The target is a lysozyme inhibitor LprI-like N-terminal domain-containing protein from Erwinia: MKNTLLAICLLLPFGAMAQKAPAASTQIDTALQSCLNKETTTKDMSQCYATATQAWDKEMNTQYNALIAKLDSNQQKLMRNAQRDWLKYRDSMANASTTWLSQSQGTISSVTAASQQLVVVKSQALVLKSLKDAGCVDPDGCK

The starting design is an 83-residue minibinder: QSVITEEEYKILKDQIREIVKKNLPENSPLVALIKEPDADAEDFKFVFEQLASDPEYKALYEEYKDFFETALKLIKEYEASQQ

A model of the two together, with the target as the first chain:
């Protein structure tokens, strides 16, 4: 127990996520970091973020579909309404953030804008996954 | 009163789904919104608005505009008749 607790203490800053073993999200984030470490131009760095955003968009829809499959008709209508509102938010936030960042400087603003879009999409994927997983806290609730 | 039957209502929704699925990426969030059988006029209206405003899909929307607008009108009328 003491030796296990010492090892866990060294890892505790991310222990809660380690308990859930979110392998797909770890793979996407690792691939992004590897891409950014390799690329040196603003164009290529923006592409690293765009690729990660596409991967997180796919993950978001995987989680959304898995969540929807657990819901009854009324719950599905509420969730579809929430997802429609999020899609409007995604586009409004992209427009607002791009407009603000374009005031700062040339091609670096495009990299910053790409990274912000990734945050928006990744955040929604994690929200939907968290809600889907909450329905599986009890083994009977998952079965 | 609705001018279409329940079966025609389901068929119209499926026809829209097939057009959208054929022309959008398989994991598109727009495909996901209309995938379930009980997707309604608000879901389809949102999808059409998104297609019409997206430069990548505007040509697709214009190609199907008459069908989409007519189908949406009939779908809305059927749903109103069921309330």

The site is a helical surface of the target running from D57 to D91. It offers basic side chains (K58, K77, R80, R84, K88), neutral polar ones (N61, N65, S73, Q76, Q83) and some hydrophobic surface (Y64, I68, L87). The binder faces it with its second and third helices and the adjoining loops. All structures and binding outcomes here come from computation, and none has been measured. Each design is built from, and compared with, the best one so far, called the template.

True or false: relative to the starting design, E42D would favor binding to the target. False; predicted binding is essentially unaffected. Binder E42, in the third helix, only grazes target R84, and aspartate does the same. The edit keeps the negative charge and shortens a side chain that makes little contact in this model, which may be why it matters so little. The template keeps E42.

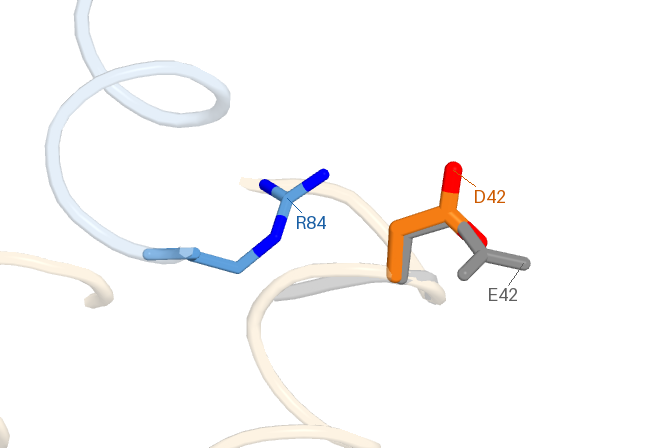
E42D beside target R84, with the old side chain in gray, the new one in orange and the target in blue. Each close-up shows one of several predicted models, with close polar atoms joined by dashes; only those that persist from model to model count as bonds in the text.

What's A32S likely to do to binding? The prediction is a large enhancement. Binder A32, in the second helix, rests against target Y64. Serine keeps that contact and adds hydrogen bonds to target N61 and N65. A small hydroxyl appears well suited here, since it reaches the asparagine amides while taking up little more room than alanine. This design becomes the template.

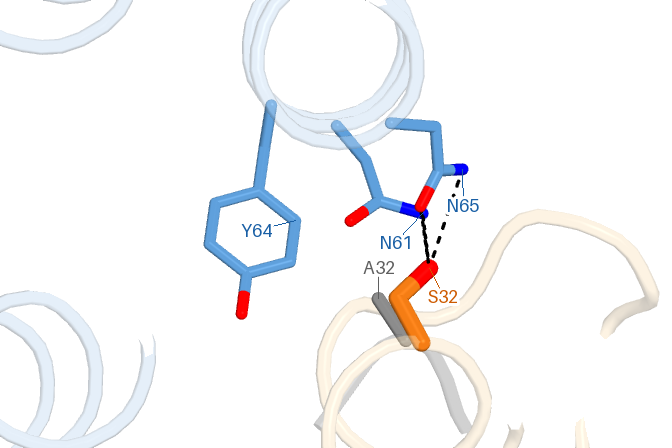
A32S with target N61, Y64 and N65.

So if I introduce F46E, does predicted binding go down? Yes, it drops sharply. In the template, binder F46 extends from the third helix to lie against target R84, L87 and K88. With glutamate, the model cannot place the binder reliably. An acid might seem a natural partner for arginine and lysine, but their long carbon stems, together with the leucine, probably form a surface that needs nonpolar cover. F46 stays.

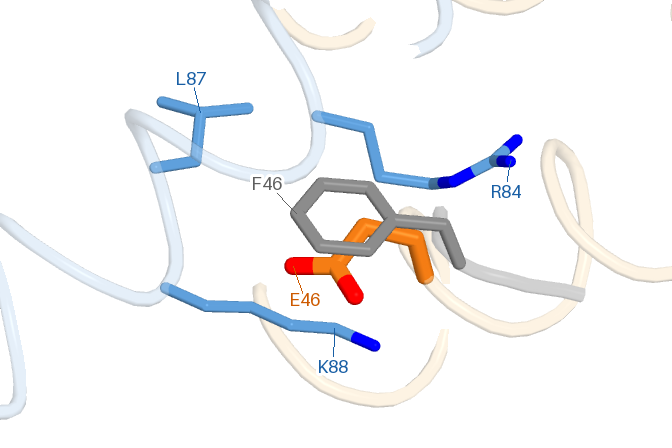
F46E with target R84, L87 and K88.

True or false: relative to the template, S32Y would favor binding. False; it is predicted to disfavor it. Tyrosine leans against target N61 and N65 but loses serine's hydrogen bonds to them, along with the contact with Y64. Elsewhere, the salt bridge to target R80 passes from binder D38 to E36, and binder L33 loses touch with target Q83. The ring seems too large to put its hydroxyl where serine's sits. S32 is retained.

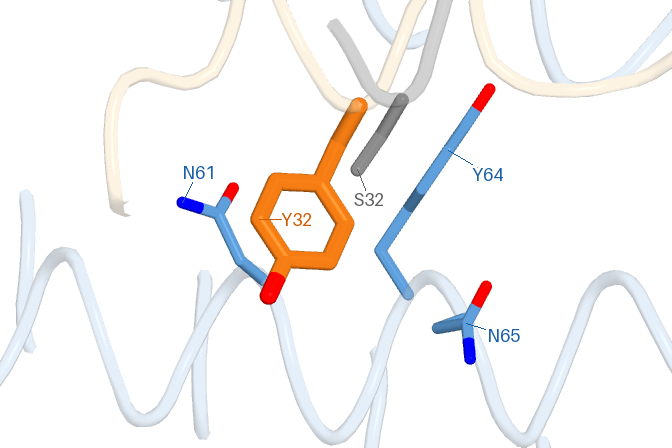
S32Y with target N61, Y64 and N65.

What are E8Q, K22N, D38T and D40E together likely to do to binding? Enhance it, according to the model. Binder positions 8 and 22, in the first helix, have no lasting contact with the target before or after. The other two lie in the loop leading into the third helix. D38 has a hydrogen bond to target S73 and a salt bridge to R80. Threonine gives these up, rests against S73 and hydrogen-bonds to Q76 and R80, while keeping the backbone hydrogen bond to R80.

At position 40, the longer glutamate turns a glancing contact with target K77 into a salt bridge, and nearby binder E36 also gains contact with target Q76. The loop plausibly fits this polar patch better, though no single edit can be credited. All four enter the template.

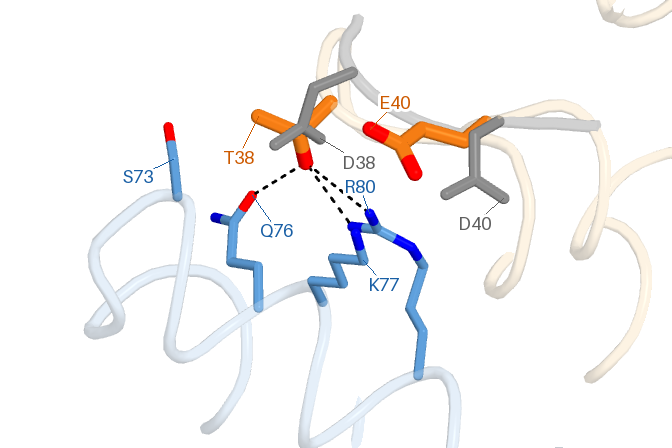
D38T and D40E with target S73, Q76, K77 and R80.

So if I introduce A39Y, does predicted binding go down? Yes, and by a lot. Binder A39, in that same loop, just brushes target R80, and tyrosine does no more. The only other change is added contact between binder E40 and target K77, so the contacts do not explain the loss. A bulky residue may strain the loop, but that is a guess. A39 stays.

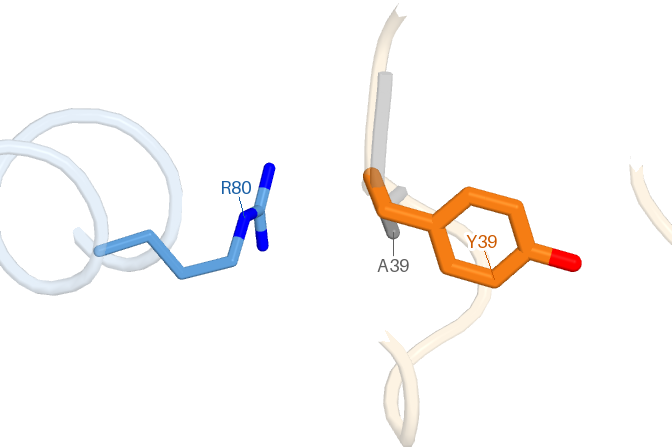
A39Y beside target R80.

True or false: relative to the template, S32A, L33I, T38D and Q50E together would favor binding. False; the model strongly disfavors them. Alanine at binder position 32 still touches target Y64 but cannot hydrogen-bond to N61 or N65. Next to it, isoleucine trades L33's contact with target R80 for one with L87. Aspartate at 38 bonds to target S73 but loses threonine's side-chain hydrogen bonds to Q76 and R80, and Q50E, in the third helix, puts a negative charge near target D91.

Binder S28 also loses its backbone hydrogen bond to target N61. Given the earlier gain from A32S, reversing it probably contributes, and charge repulsion may add to the cost. None of these edits is kept.

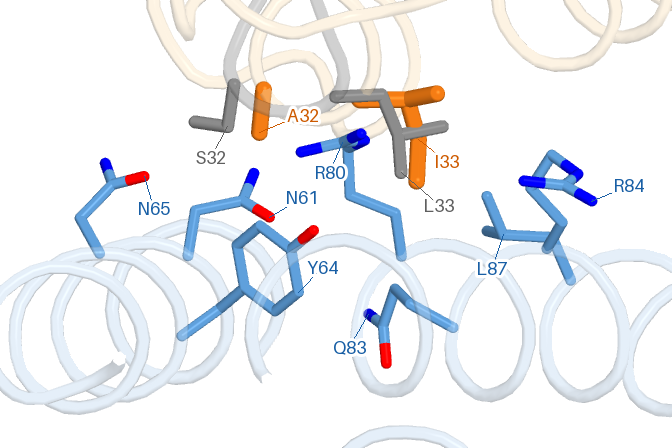
L33I and S32A with target N61, Y64, N65, R80, Q83, R84 and L87.

What's L12I likely to do to binding? Likely nothing, as the prediction hardly moves. Binder position 12 is in the first helix, and neither residue makes steady contact with the target. Binder L33 picks up a contact with target L87, without evident benefit. Exchanging similar hydrophobic side chains away from the interface seems to be tolerated here, and the template keeps L12.

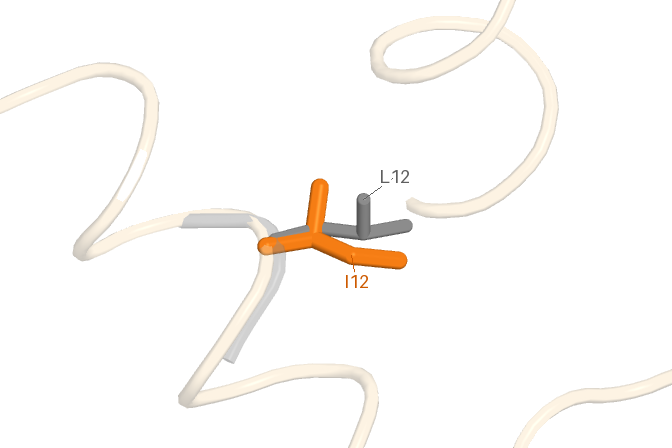
L12I, with no target residue close enough to be drawn.

So if I introduce S32Q, L33S, E36H and E42Q, does predicted binding go down? Yes, steeply. No dependable pose emerges, so only the template's contacts can guide an explanation. Glutamine is much longer than binder S32, and serine lacks the nonpolar bulk that L33 lays against target R80, Q83 and R84. Histidine replaces loop residue E36 beside target I68 and Q76, while E42Q removes the charge for a salt bridge that E42 makes with target R84 in the current template. Any of these could contribute, and the template is unchanged.

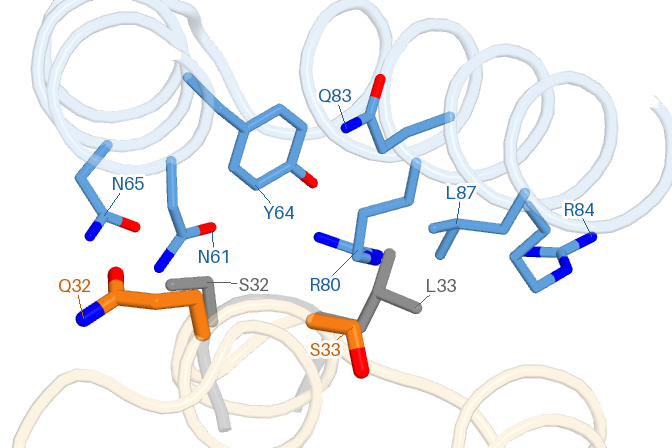
S32Q and L33S, overlaid on the template's pose, with target N61, Y64, N65, R80, Q83, R84 and L87.

True or false: relative to the template, L33F and F46L together would favor binding. False; predicted binding is far weaker, and the binder's placement becomes uncertain. In the template, L33 and F46 cover neighboring parts of the target helix from R80 to K88, meeting at R84. Swapping them preserves the binder's composition but moves the ring. This suggests that shape matters as well as hydrophobicity, at one or both positions. The swap is dropped.

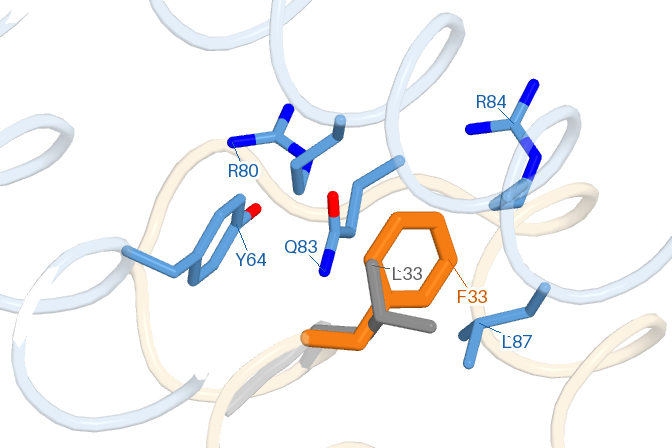
L33F, overlaid on the template's pose, with target Y64, R80, Q83, R84 and L87.

What are E36L, E40I, D43S and F46I together likely to do to binding? Diminish it greatly, in a prediction that yields no trustworthy pose. In the template, E36 touches target I68 and Q76, E40 pairs with target K77, and D43, in the third helix, forms salt bridges with target R80 and R84. The edits strip these acids from a face that meets a basic surface, and remove the F46 ring too. Lost charge pairing and poorer packing are both plausible causes. The template stands.

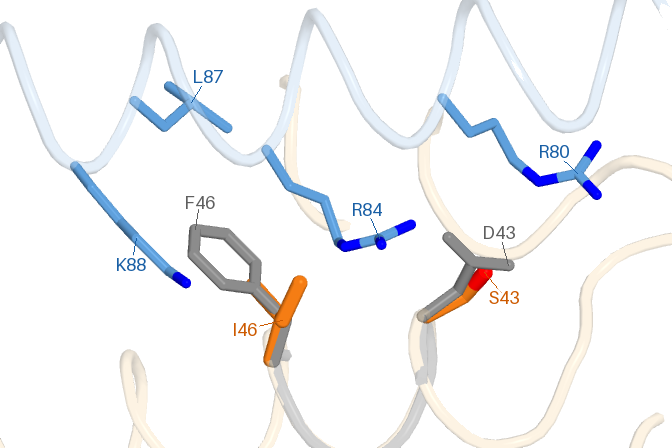
F46I and D43S, overlaid on the template's pose, with target R80, R84, L87 and K88.

So if I introduce S28T and A39W, does predicted binding go down? Yes, it falls a long way. Binder S28, in the loop before the second helix, has a backbone hydrogen bond to target N61, which fades to a light touch with threonine. Tryptophan at 39 makes fuller contact with target R80 than alanine does, yet the design fares worse. Taken with A39Y, this suggests that large rings suit position 39 poorly, although S28T may share the blame. Neither edit is carried forward.

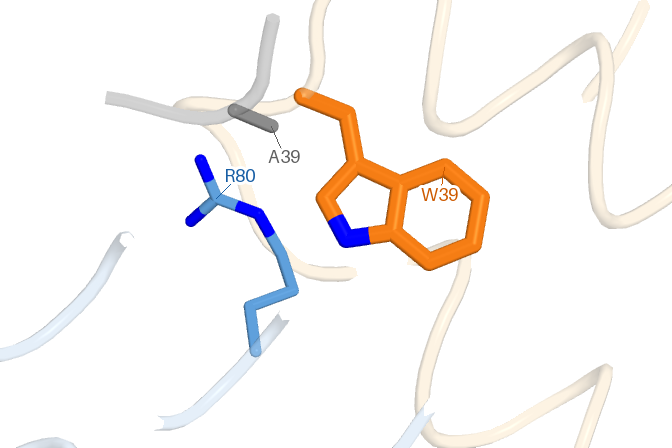
A39W beside target R80.

True or false: relative to the template, N27L and E56K together would favor binding. True, by the model's estimate. Binder N27, in the loop before the second helix, hydrogen-bonds to target N61 and to the backbone of K58. Leucine gives up those side-chain bonds, lies against both residues and keeps the backbone hydrogen bond to N61. Binder P29 gains contact with target N61 and L33 with target L87, while S28 loses its backbone bond to N61.

Closer nonpolar packing may outweigh hydrogen bonds that water could also supply. Binder loop position 56 has no steady target contact in either form, but its charge reversal cannot be ruled out as a contributor. Both edits join the template.

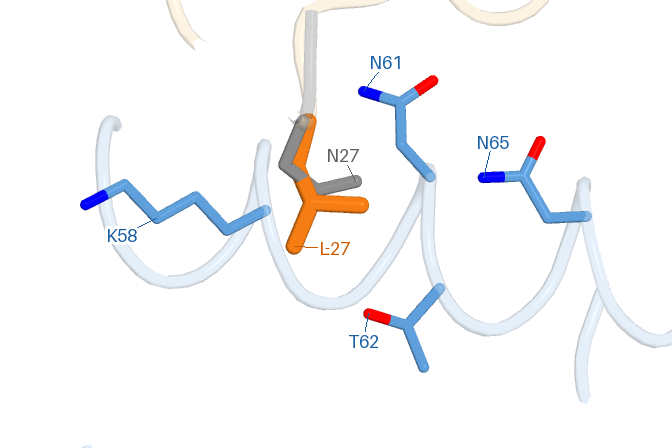
N27L with target K58, N61, T62 and N65.

What are L27E, S28N, T38E and F46D together likely to do to binding? The model expects it to weaken severely and settles on no clear pose. A charge replaces binder L27 against target K58 and N61, and asparagine replaces the lightly engaged S28. A longer acid takes over T38's place among target S73, Q76 and R80. F46D resembles F46E, which is very costly alone, so it may be enough to explain the result. The template is kept.

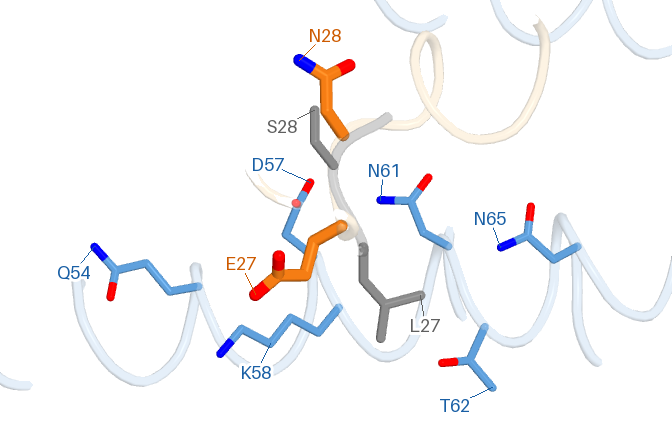
L27E and S28N, overlaid on the template's pose, with target Q54, D57, K58, N61, T62 and N65.

So if I introduce E42F and F46Y, does predicted binding go down? Yes, heavily, and the modelled pose is unreliable. Phenylalanine cannot make binder E42's salt bridge with target R84. Tyrosine keeps a ring at 46 but brings a hydroxyl to the patch formed by target R84, L87 and K88, where it may lack room or a partner. The two effects cannot be separated, and neither edit is adopted.

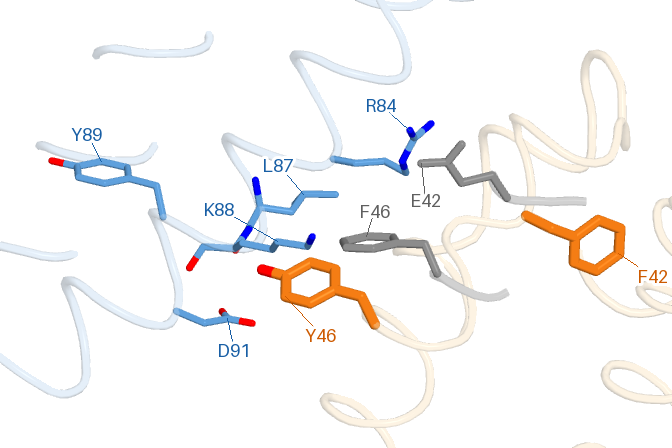
F46Y and E42F, overlaid on the template's pose, with target R84, L87, K88, Y89 and D91.

True or false: relative to the template, S28A, L33M, E36H and D43K together would favor binding. False; they are predicted to disfavor it greatly, leaving no credible pose. Binder S28 makes little contact, but L33M reshapes a central packing residue and E36H changes the side chain against target I68 and Q76. D43K puts a positive charge where aspartate pairs with target R80 and R84. Repulsion there is a reasonable suspect, though it is not tested alone. The template stays as it is.

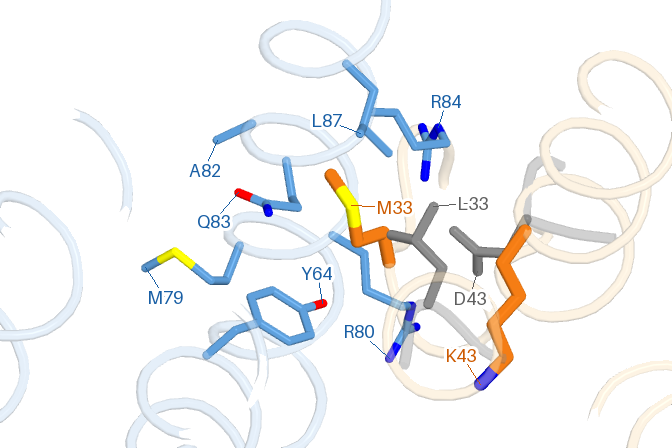
L33M and D43K, overlaid on the template's pose, with target Y64, M79, R80, A82, Q83, R84 and L87.

What's E42K likely to do to binding? Likely diminish it, the model says. Lysine still lies against target R84, but binder E42's salt bridge gives way to neighboring positive charges, and binder L33 loses contact with target R80. Since E42D is neutral in an earlier template, the sign of the charge seems to matter more here than side-chain length. E42 is retained.

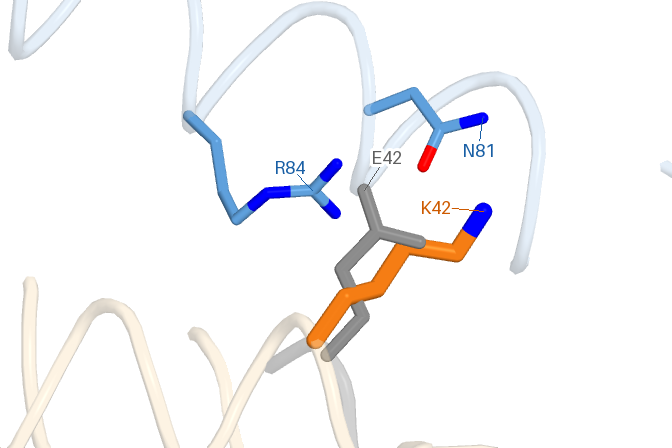
E42K with target N81 and R84.

The best design overall carries E8Q, K22N, N27L, A32S, D38T, D40E and E56K. It has a confidently modelled interface and is predicted to bind far better than the starting design.

Its sequence is: QSVITEEQYKILKDQIREIVKNNLPELSPLVSLIKEPTAEAEDFKFVFEQLASDPKYKALYEEYKDFFETALKLIKEYEASQQ

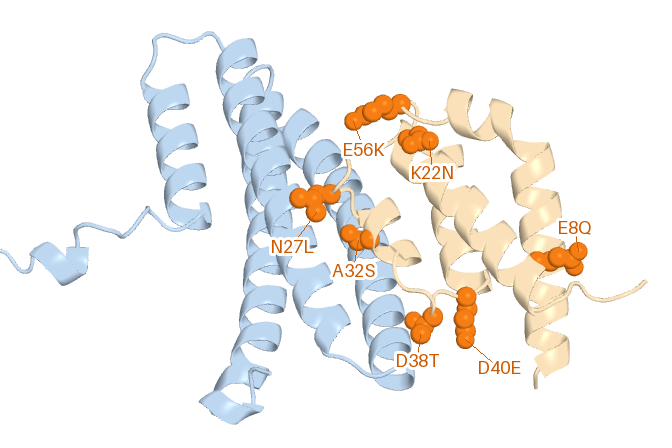
The final complex, with the target in pale blue, the binder in pale orange and the side chains that differ from the start as orange spheres.

For this target, the predictions favor a nonpolar center with well-placed polar groups around it. Binder F46 covers target R84, L87 and K88, and L33 lies along target R80, Q83, R84 and L87. Every design that replaces either fares much worse, though only F46E is tested alone. Position 32 favors a small hydrogen-bonding side chain, and serine, which in the final model touches target Y64 and bonds to N65, gives the clearest gain from a single edit.

Facing the target's basic residues, the predictions favor acids: E40 for K77, E42 for R84, and D43 for R80 and R84. Threonine at 38 suits target S73, Q76 and R80, and leucine at 27 suits target K58 and N61, although T38, E40 and L27 all arrive with other edits. Binder P29, against target M60, N61 and L87, and E36, against target I68 and Q76, complete the interface.

The predictions argue against an acid at binder position 46, large rings at 32 or 39, and a positive charge at 42. With less certainty, they also discourage a positive charge at 43 and an acid at 50, near target D91.